Q: The target is a DUF2089 family protein from Alistipes sp.: MATKKLPKVCPSCGGVLNVHMMHCTGCETTIEGDYVLPTLMRLSEEDQKFVYDFMMCSGSLKALAQKMGLSYPSVRNRLDELIDELGRLG

The starting antibody Fv, with heavy (HC) and light (LC) chains each numbered sequentially, is: VH: EVQLVESGGGLVQPDGSLRLSCAVSGYTFSEEFEINWIRQTPGKGLEWVASVDDDGDTDYNPSVKGRITISRDGSKNTFYLQMNSLRAEDTAVYYCAKKGFSYSGDAKIVWGQGTLVTVSS VL: DIQLTQSPSSLSASVGDRVTITCRASKSVEYYGRLYLNWYQQKPGRAPKLLIYAANRLESGVPSRFSGSGSGTDFTLTISSLQPEDFATYYCQQDLGKNRTFGQGTKVEIK

Predicted structure:
């Protein structure tokens, strides 16, 4: 089965999507409400990939830079910009 | 205010040695930063030479590795560029520049005025 | 190493002209959706001054007539209405690789 990505933006008006309904895959229970996405889920896919790789290096930017063959400033700048984006979403 | 002052440039013979200094002021001890040496010649334009960060980790342009060493005075805010086995192609204006990071302090890049190194016979 | 090639090497323009300078990288300078391409301005006898970082972000204190665009390997610096103080040499620079590299420069001269 193809993996579907969670939509986060309304295809009609471009507004932010909330979660209205969840379905239990083990039974027929549905849960309805108005649930905002957690802040980390609202990050772009690229931001989420960076967070994952950063955490897999135990939070070491130098280890991440070395693993990726990149300059330390490049990974540092990427983290700083992510932190700024998180501050805007908060 | 962050300020950088280069010194130690001058005329040197081929295969000679010279040590450049970069005195950095106006930053706090706890800041993350990187000190860079960048040189400029009419033929090659701007060329990154070496860097050292606040932890003492260094990186070098492959073209100068083995002949040029960047270092820091442990108790002072002075950074050095030791240049050995100098060649005519090393003739340039040498700038030091401090790059900060916004998460830990000022993210601005600040340049010194440059110091001229001339390698001639 | 990532090599940067600028075009043109020099140009002549008048005050008020729109000026466009291009920079091509030998490899992509994009990582995690961020473009690691910067633009510097340099006047004779002075150190370079950062204008644009991350391809299209204006450095603090830089006039809005400067703008950057591009993706992957192809980048453009634009000056929408050239001013007398803009006659200078412009360099692109990448800071993704460990060996940070500059383009060869583009000299903008008064016509």

A: All structures and binding changes here are computational predictions, not observations.

Q: What happens with LC aspartate 95 to glutamate and LC arginine 100 to histidine?

A: The modelled interaction is essentially unchanged, so the starting antibody remains the working design. LC Glu95 keeps the backbone hydrogen bond to target Ser71. LC His100 gives up the arginine's contact with target Pro73 and only grazes Ser71.

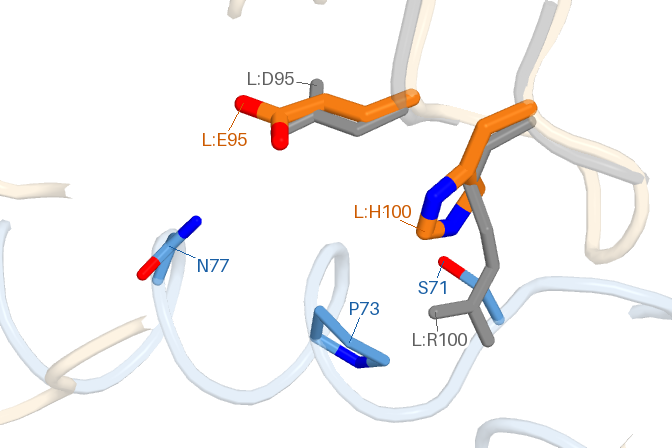
LC aspartate 95 to glutamate and arginine 100 to histidine, with old side chains gray, new ones orange, and target Ser71, Pro73 and Asn77 blue. In every panel, a dashed line is a polar contact in that particular model; only those that persist from model to model count as bonds in the text.

Q: And HC tyrosine 103 to phenylalanine?

A: The calculation has no real preference, and the tyrosine stays. Both rings lie against target Ile83, and phenylalanine also reaches Arg76, suggesting that the hydroxyl contributes little.

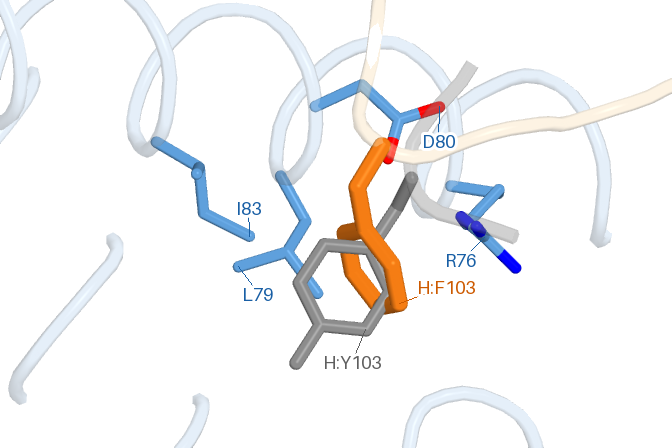
HC tyrosine 103 to phenylalanine, beside target Arg76, Asp80 and Ile83.

Q: What about HC aspartate 55 to glutamate with LC glycine 97 to leucine?

A: The pair is predicted to destabilize the complex and is dropped. Beforehand, HC Asp55 forms a salt bridge with target Lys62, and LC Gly97 brushes target Ser71. The variant cannot be placed reliably, so its contacts offer no explanation.

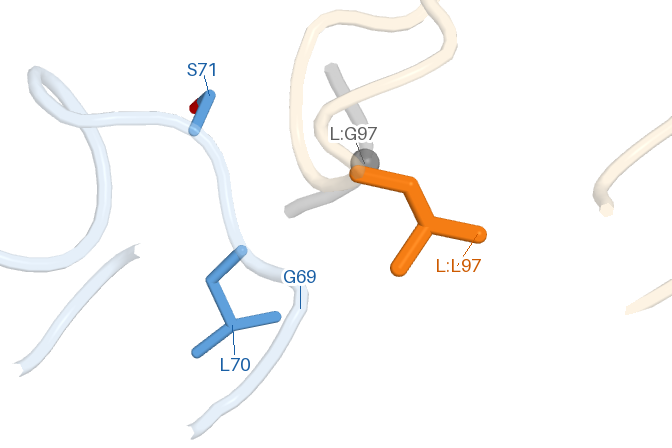
LC glycine 97 to leucine, near target Gly69, Leu70 and Ser71.

Q: Suppose HC aspartate 55 to glutamate comes with HC serine 102 to tryptophan and LC tyrosine 31 to phenylalanine?

A: The modelled interaction gets stronger, and this becomes the working design. HC Glu55 keeps the salt bridge to target Lys62. Where serine hardly reached target Asp80, HC Trp102 lies across Asp80, Glu81 and Asp84. LC Phe31 extends its contacts from target Leu70 to Phe50, Met68, Val75 and Arg78, a largely hydrophobic patch that may suit a ring without a hydroxyl. No substitution can be credited alone.

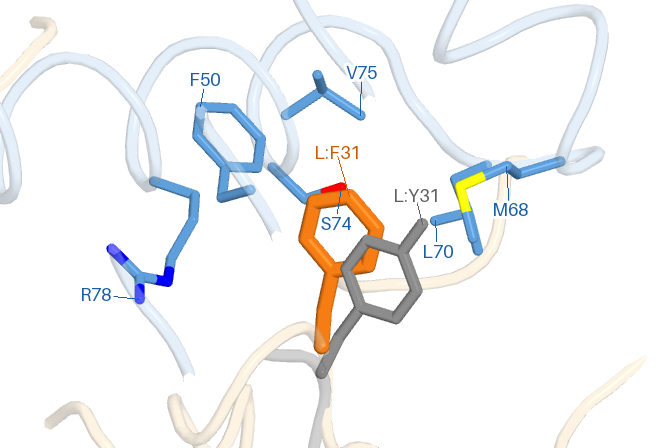
LC tyrosine 31 to phenylalanine, among target Phe50, Met68, Leu70, Val75 and Arg78.

Q: How do HC tryptophan 102 to arginine and HC tyrosine 103 to glycine fare?

A: They are favored by the calculation, and both carry forward. HC Arg102 forms a salt bridge with target Asp84 and takes over the tyrosine's contacts with Asp80 and Ile83, including a backbone hydrogen bond to Asp80. HC Gly103 makes no lasting contact. A positive charge plausibly suits this acidic stretch of helix, though the glycine may also contribute.

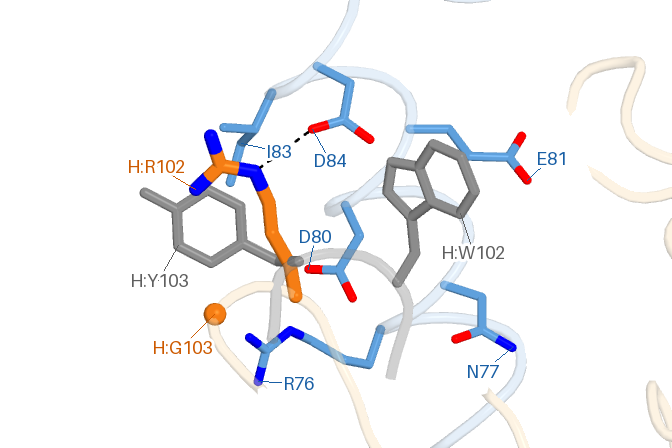
HC tryptophan 102 to arginine and tyrosine 103 to glycine, along target Asp80, Glu81, Ile83 and Asp84.

Q: What of HC phenylalanine 101 to tyrosine, LC tyrosine 36 to phenylalanine and LC leucine 96 to phenylalanine?

A: The modelled interaction gets weaker, so none is kept. HC Tyr101 adds contact with target Tyr72. However, LC Phe36 lacks the hydroxyl that bonded to the backbone of target Ser74, and LC Phe96 retains only part of the backbone hydrogen bonding to target Ser71. Those polar losses may be responsible.

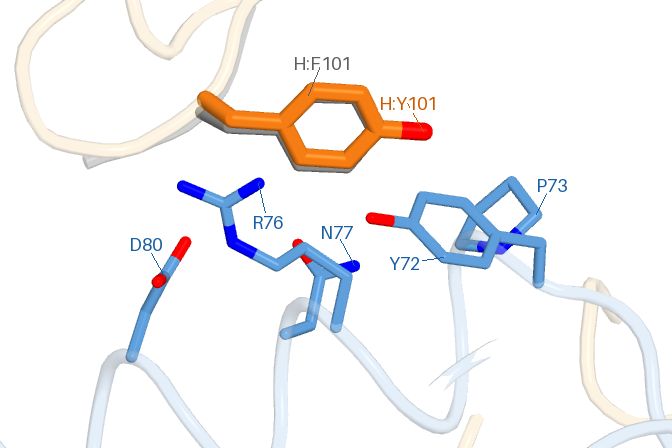
HC phenylalanine 101 to tyrosine, beside target Tyr72, Pro73 and Arg76.

Q: Take HC arginine 102 to lysine, LC tyrosine 32 to histidine and LC arginine 34 to tyrosine. What follows?

A: Predicted stability is about the same, and the working design stands. HC Lys102 keeps the salt bridge to target Asp84 and adds one to Glu81, while LC His32 gains a hydrogen bond to target Glu46. LC Tyr34 loses the arginine's salt bridge to target Glu81, so gains and losses may cancel.

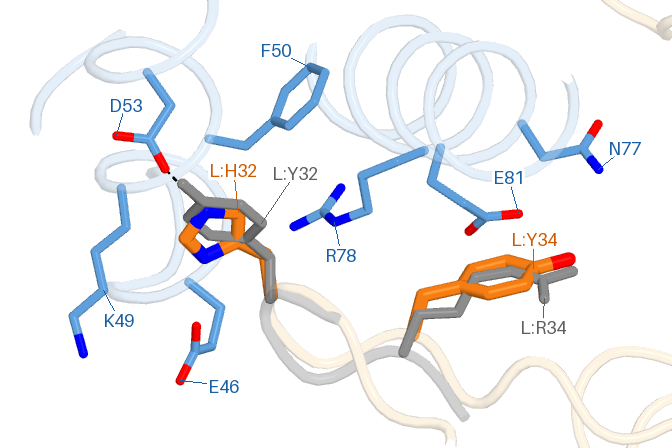
LC tyrosine 32 to histidine and arginine 34 to tyrosine, with target Glu46, Asp53, Arg78 and Glu81.

Q: What does HC phenylalanine 101 to tyrosine do alone?

A: It is neutral in the calculation and is not adopted. The ring still rests on target Pro73 and Arg76 and also meets Tyr72. This points to the LC substitutions at 36 and 96 as the likely cost in the earlier combination.

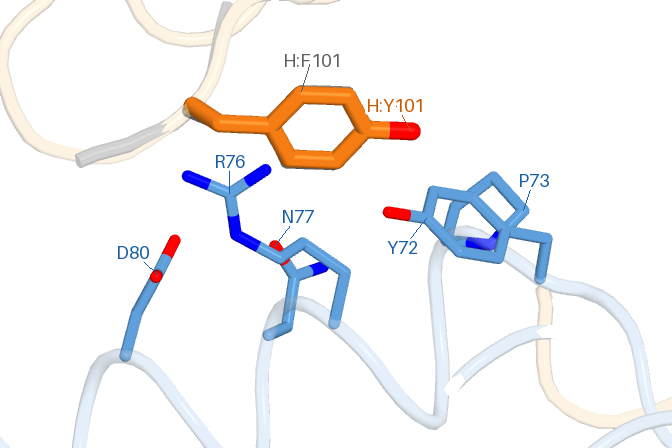
HC phenylalanine 101 to tyrosine, near target Tyr72, Pro73, Arg76 and Asn77.

Q: And HC aspartate 53 to phenylalanine with HC aspartate 57 to asparagine?

A: This variant is disfavored by the calculation and set aside. Both aspartates lose their salt bridges to target Lys62, as does neighboring HC Glu55. HC Phe53 settles against target Tyr72 and Pro73, which apparently cannot make up for the lost charge pairing.

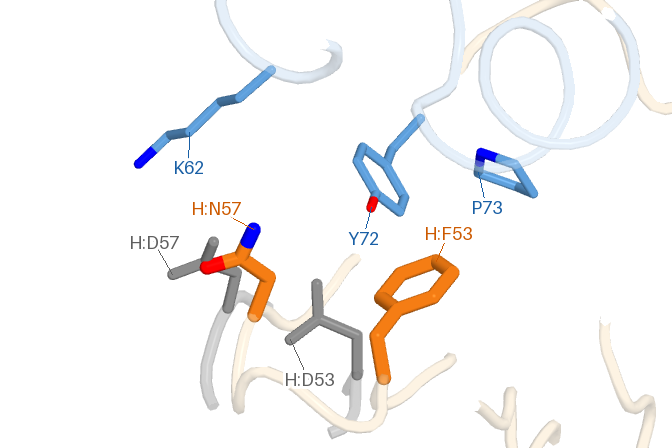
HC aspartate 53 to phenylalanine and aspartate 57 to asparagine, with target Lys62, Tyr72 and Pro73.

Q: How about HC glutamate 32 to phenylalanine and LC arginine 100 to serine?

A: The modelled interaction holds level, and neither is retained. HC Phe32 still touches target Arg76 but cannot form the salt bridge, and LC Ser100 loses contacts that were already marginal. New backbone hydrogen bonds from LC Asp95 and Lys98 to target Ser74 and Gly69 may compensate.

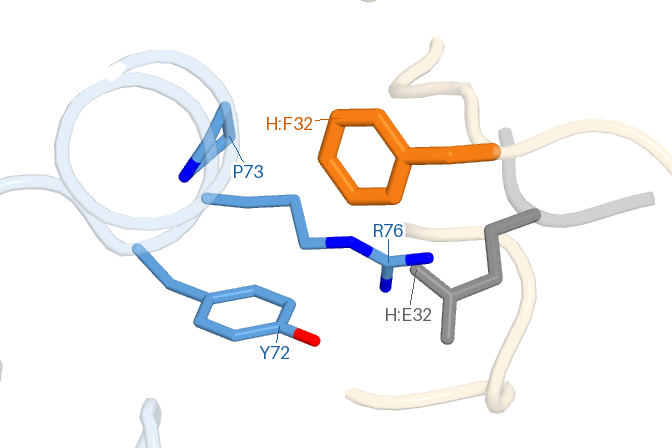
HC glutamate 32 to phenylalanine, near target Tyr72, Pro73 and Arg76.

Q: What about LC tyrosine 32 to histidine by itself?

A: It is predicted to stabilize the complex and joins the working design. Histidine keeps the hydrogen bond to target Asp53, the backbone bond to Arg78 and the contacts with Lys49 and Phe50, while adding a hydrogen bond to Glu46. Its ring nitrogens seem well suited to neighboring acids. The accompanying substitutions probably masked this benefit earlier.

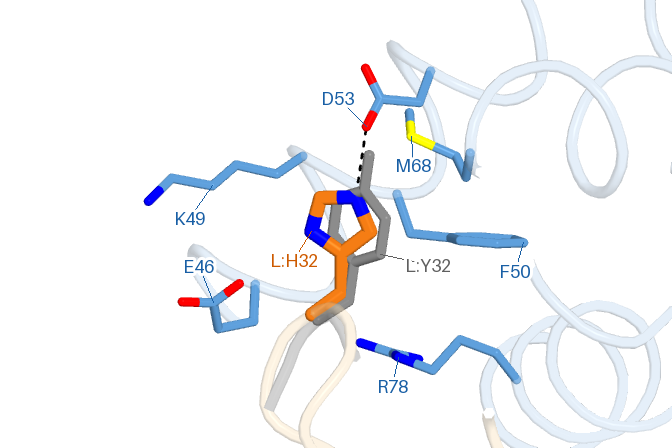
LC tyrosine 32 to histidine, among target Glu46, Lys49, Phe50, Asp53 and Arg78.

Q: And LC leucine 37 to isoleucine?

A: No appreciable change is predicted, so leucine stays. Neither side chain is in sustained contact with the target, which fits an uneventful swap of similar residues.

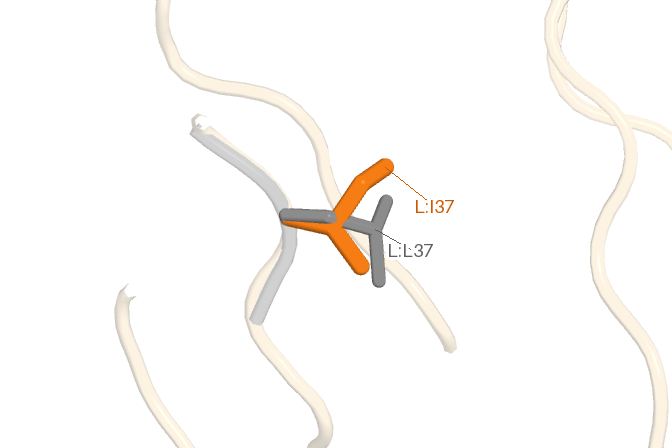
LC leucine 37 to isoleucine, with no target residue close enough to show.

Q: What comes of HC aspartate 57 to glutamate with HC lysine 99 to methionine?

A: Together they weaken the modelled interaction and are discarded. HC Glu57 keeps the salt bridge to target Lys62 but no longer nestles against it, and HC Met99 touches target Pro73 as lysine did. Elsewhere, LC His32 loses its bond to target Glu46. These shifts do not clearly identify a cause.

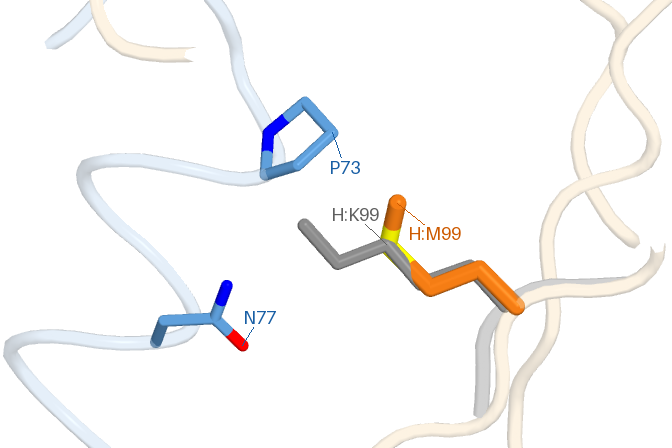
HC lysine 99 to methionine, beside target Pro73 and Asn77.

Q: What happens with HC glutamate 34 to serine, LC histidine 32 to threonine and LC tyrosine 36 to glutamate?

A: The calculation strongly disfavors them, leaving the working design as it is. No dependable bound arrangement emerges, so any explanation is tentative. The variant puts at risk the HC Glu34 contact with target Pro73, the hydrogen bonds of LC His32, and the bond from LC Tyr36 to target Ser74.

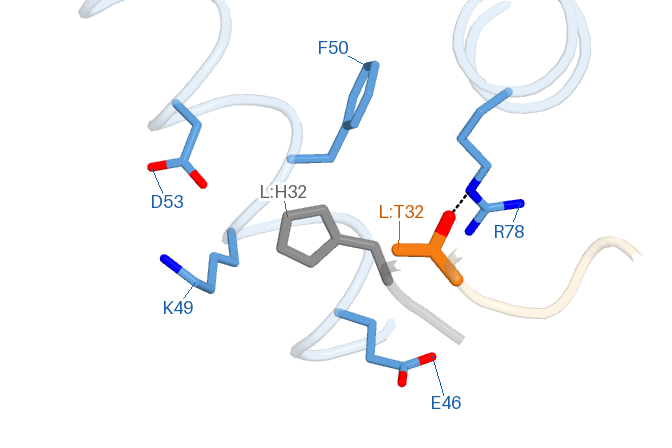
LC histidine 32 to threonine, near target Glu46, Phe50, Asp53 and Arg78.

Q: How do HC aspartate 53 to leucine, HC arginine 102 to tryptophan and HC aspartate 106 to asparagine fare?

A: The modelled interaction gets stronger, making this the working design. HC Leu53 trades a salt bridge with target Lys62 for contact with Tyr72. HC Glu55 also loses its bridge, but HC Asp57 still pairs with that lysine, perhaps the difference from the earlier HC Phe53 variant. HC Trp102 leaves the arginine's partners to lie against target Asn77 and Glu81, with a backbone hydrogen bond to Asn77, while the HC Gly103 backbone bonds to target Asp80. HC residue 106 has no persistent contact either way. The individual contributions remain unresolved.

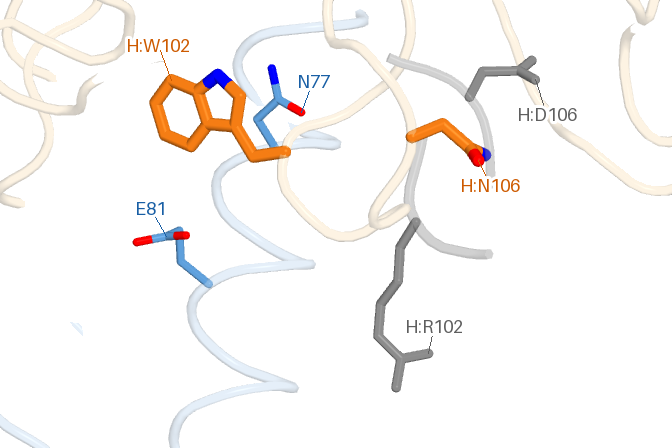
HC arginine 102 to tryptophan and aspartate 106 to asparagine, with target Asn77 and Glu81 and the old binder laid onto the new pose.

Q: And LC glycine 97 to methionine?

A: It is predicted to destabilize the complex greatly, so glycine stays. Methionine only skims target Gly69, Leu70 and Ser71, while the distant salt bridge between HC Asp57 and target Lys62 disappears. Glycine may permit a loop shape that larger residues disturb, which would also fit the earlier leucine variant.

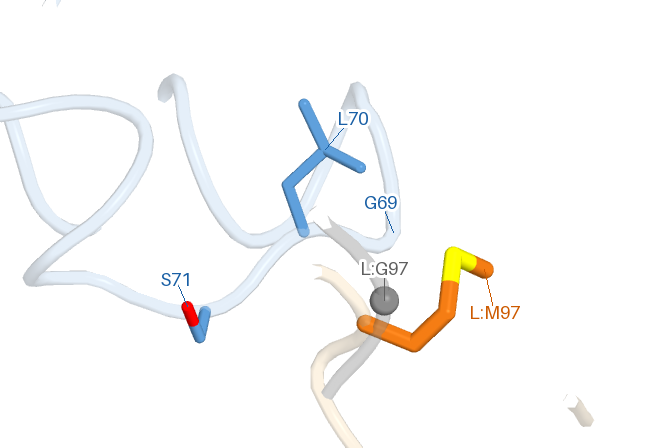
LC glycine 97 to methionine, beside target Gly69, Leu70 and Ser71.

Q: What if LC glycine 97 to methionine comes with HC phenylalanine 101 to tyrosine and HC glycine 105 to serine?

A: The modelled interaction again gets much weaker, and nothing carries forward. HC Tyr101 loses contact with target Asn77, HC Ser105 has no steady partner, and HC Gly103 loses its bond to target Asp80. LC Met97, still only grazing the target, is the likeliest cause given its effect alone.

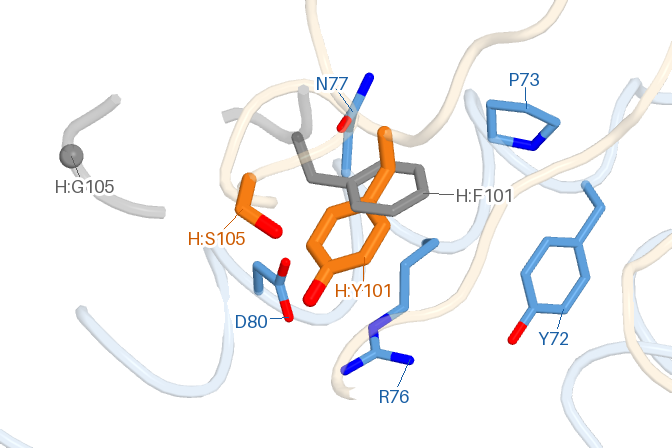
HC phenylalanine 101 to tyrosine and glycine 105 to serine, near target Pro73, Arg76, Asn77 and Asp80.

Q: What about HC tryptophan 102 to arginine, LC phenylalanine 31 to tyrosine and LC histidine 32 to tyrosine?

A: These reversions are disfavored by the calculation and are not kept. HC Arg102 exchanges target Asn77 and Glu81 for Asp80 without recovering its salt bridge. LC Tyr31 loses target Phe50, Val75 and Arg78, and LC Tyr32 lacks the bond to target Glu46. Any of these losses could contribute.

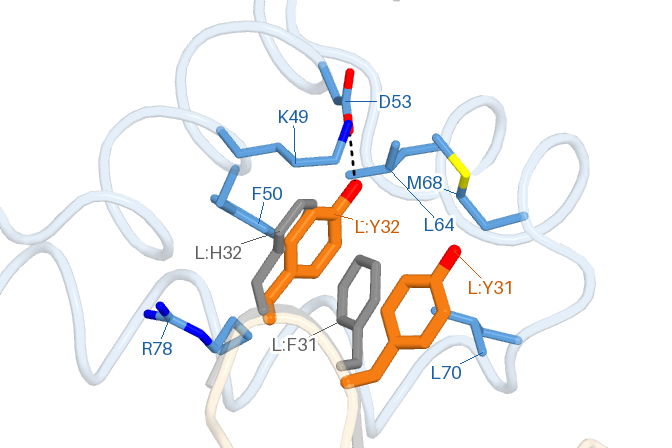
LC phenylalanine 31 to tyrosine and histidine 32 to tyrosine, among target Phe50, Asp53, Met68, Leu70 and Arg78.

Q: Which design comes out best overall?

A: The working design with HC Leu53, Glu55, Trp102, Gly103 and Asn106, plus LC Phe31 and His32. Its modelled interaction is far stronger than the starting antibody's, with moderate confidence in the predicted interface. Its sequence is: VH: EVQLVESGGGLVQPDGSLRLSCAVSGYTFSEEFEINWIRQTPGKGLEWVASVLDEGDTDYNPSVKGRITISRDGSKNTFYLQMNSLRAEDTAVYYCAKKGFWGSGNAKIVWGQGTLVTVSS VL: DIQLTQSPSSLSASVGDRVTITCRASKSVEFHGRLYLNWYQQKPGRAPKLLIYAANRLESGVPSRFSGSGSGTDFTLTISSLQPEDFATYYCQQDLGKNRTFGQGTKVEIK

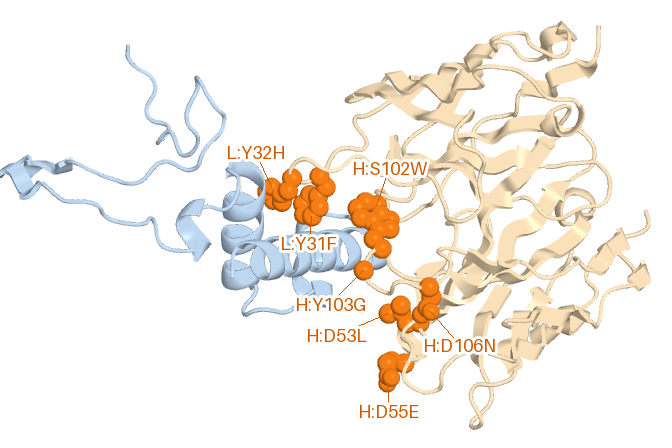
The whole final complex, with the target pale blue, the binder pale orange and side chains that differ from the start as orange spheres.

Q: What does this target want from a binder?

A: On the LC, the predictions favor histidine at 32, hydrogen bonding to target Glu46 and Asp53, the only gain shown in isolation. They also appear to favor a nonpolar ring at LC 31 against target Phe50, Leu70 and Val75. LC Tyr36 supplies a hydroxyl to the backbone of target Ser74, LC Arg34 and Arg57 pair with target Glu81, and the backbones of LC Asp95 and Leu96 hold target Ser71.

On the HC, the favored arrangement has an aromatic ring at 101 over target Pro73 and Arg76, and aspartate at 57 paired with target Lys62. With that pair intact, HC 53 can be hydrophobic. HC 102 seems to suit a large side chain, with tryptophan and arginine each appearing in favored combinations.

The predictions argue most clearly against a bulky replacement for LC Gly97. On evidence from combined substitutions, they also discourage replacing LC Tyr36 or leaving target Lys62 without an acidic partner.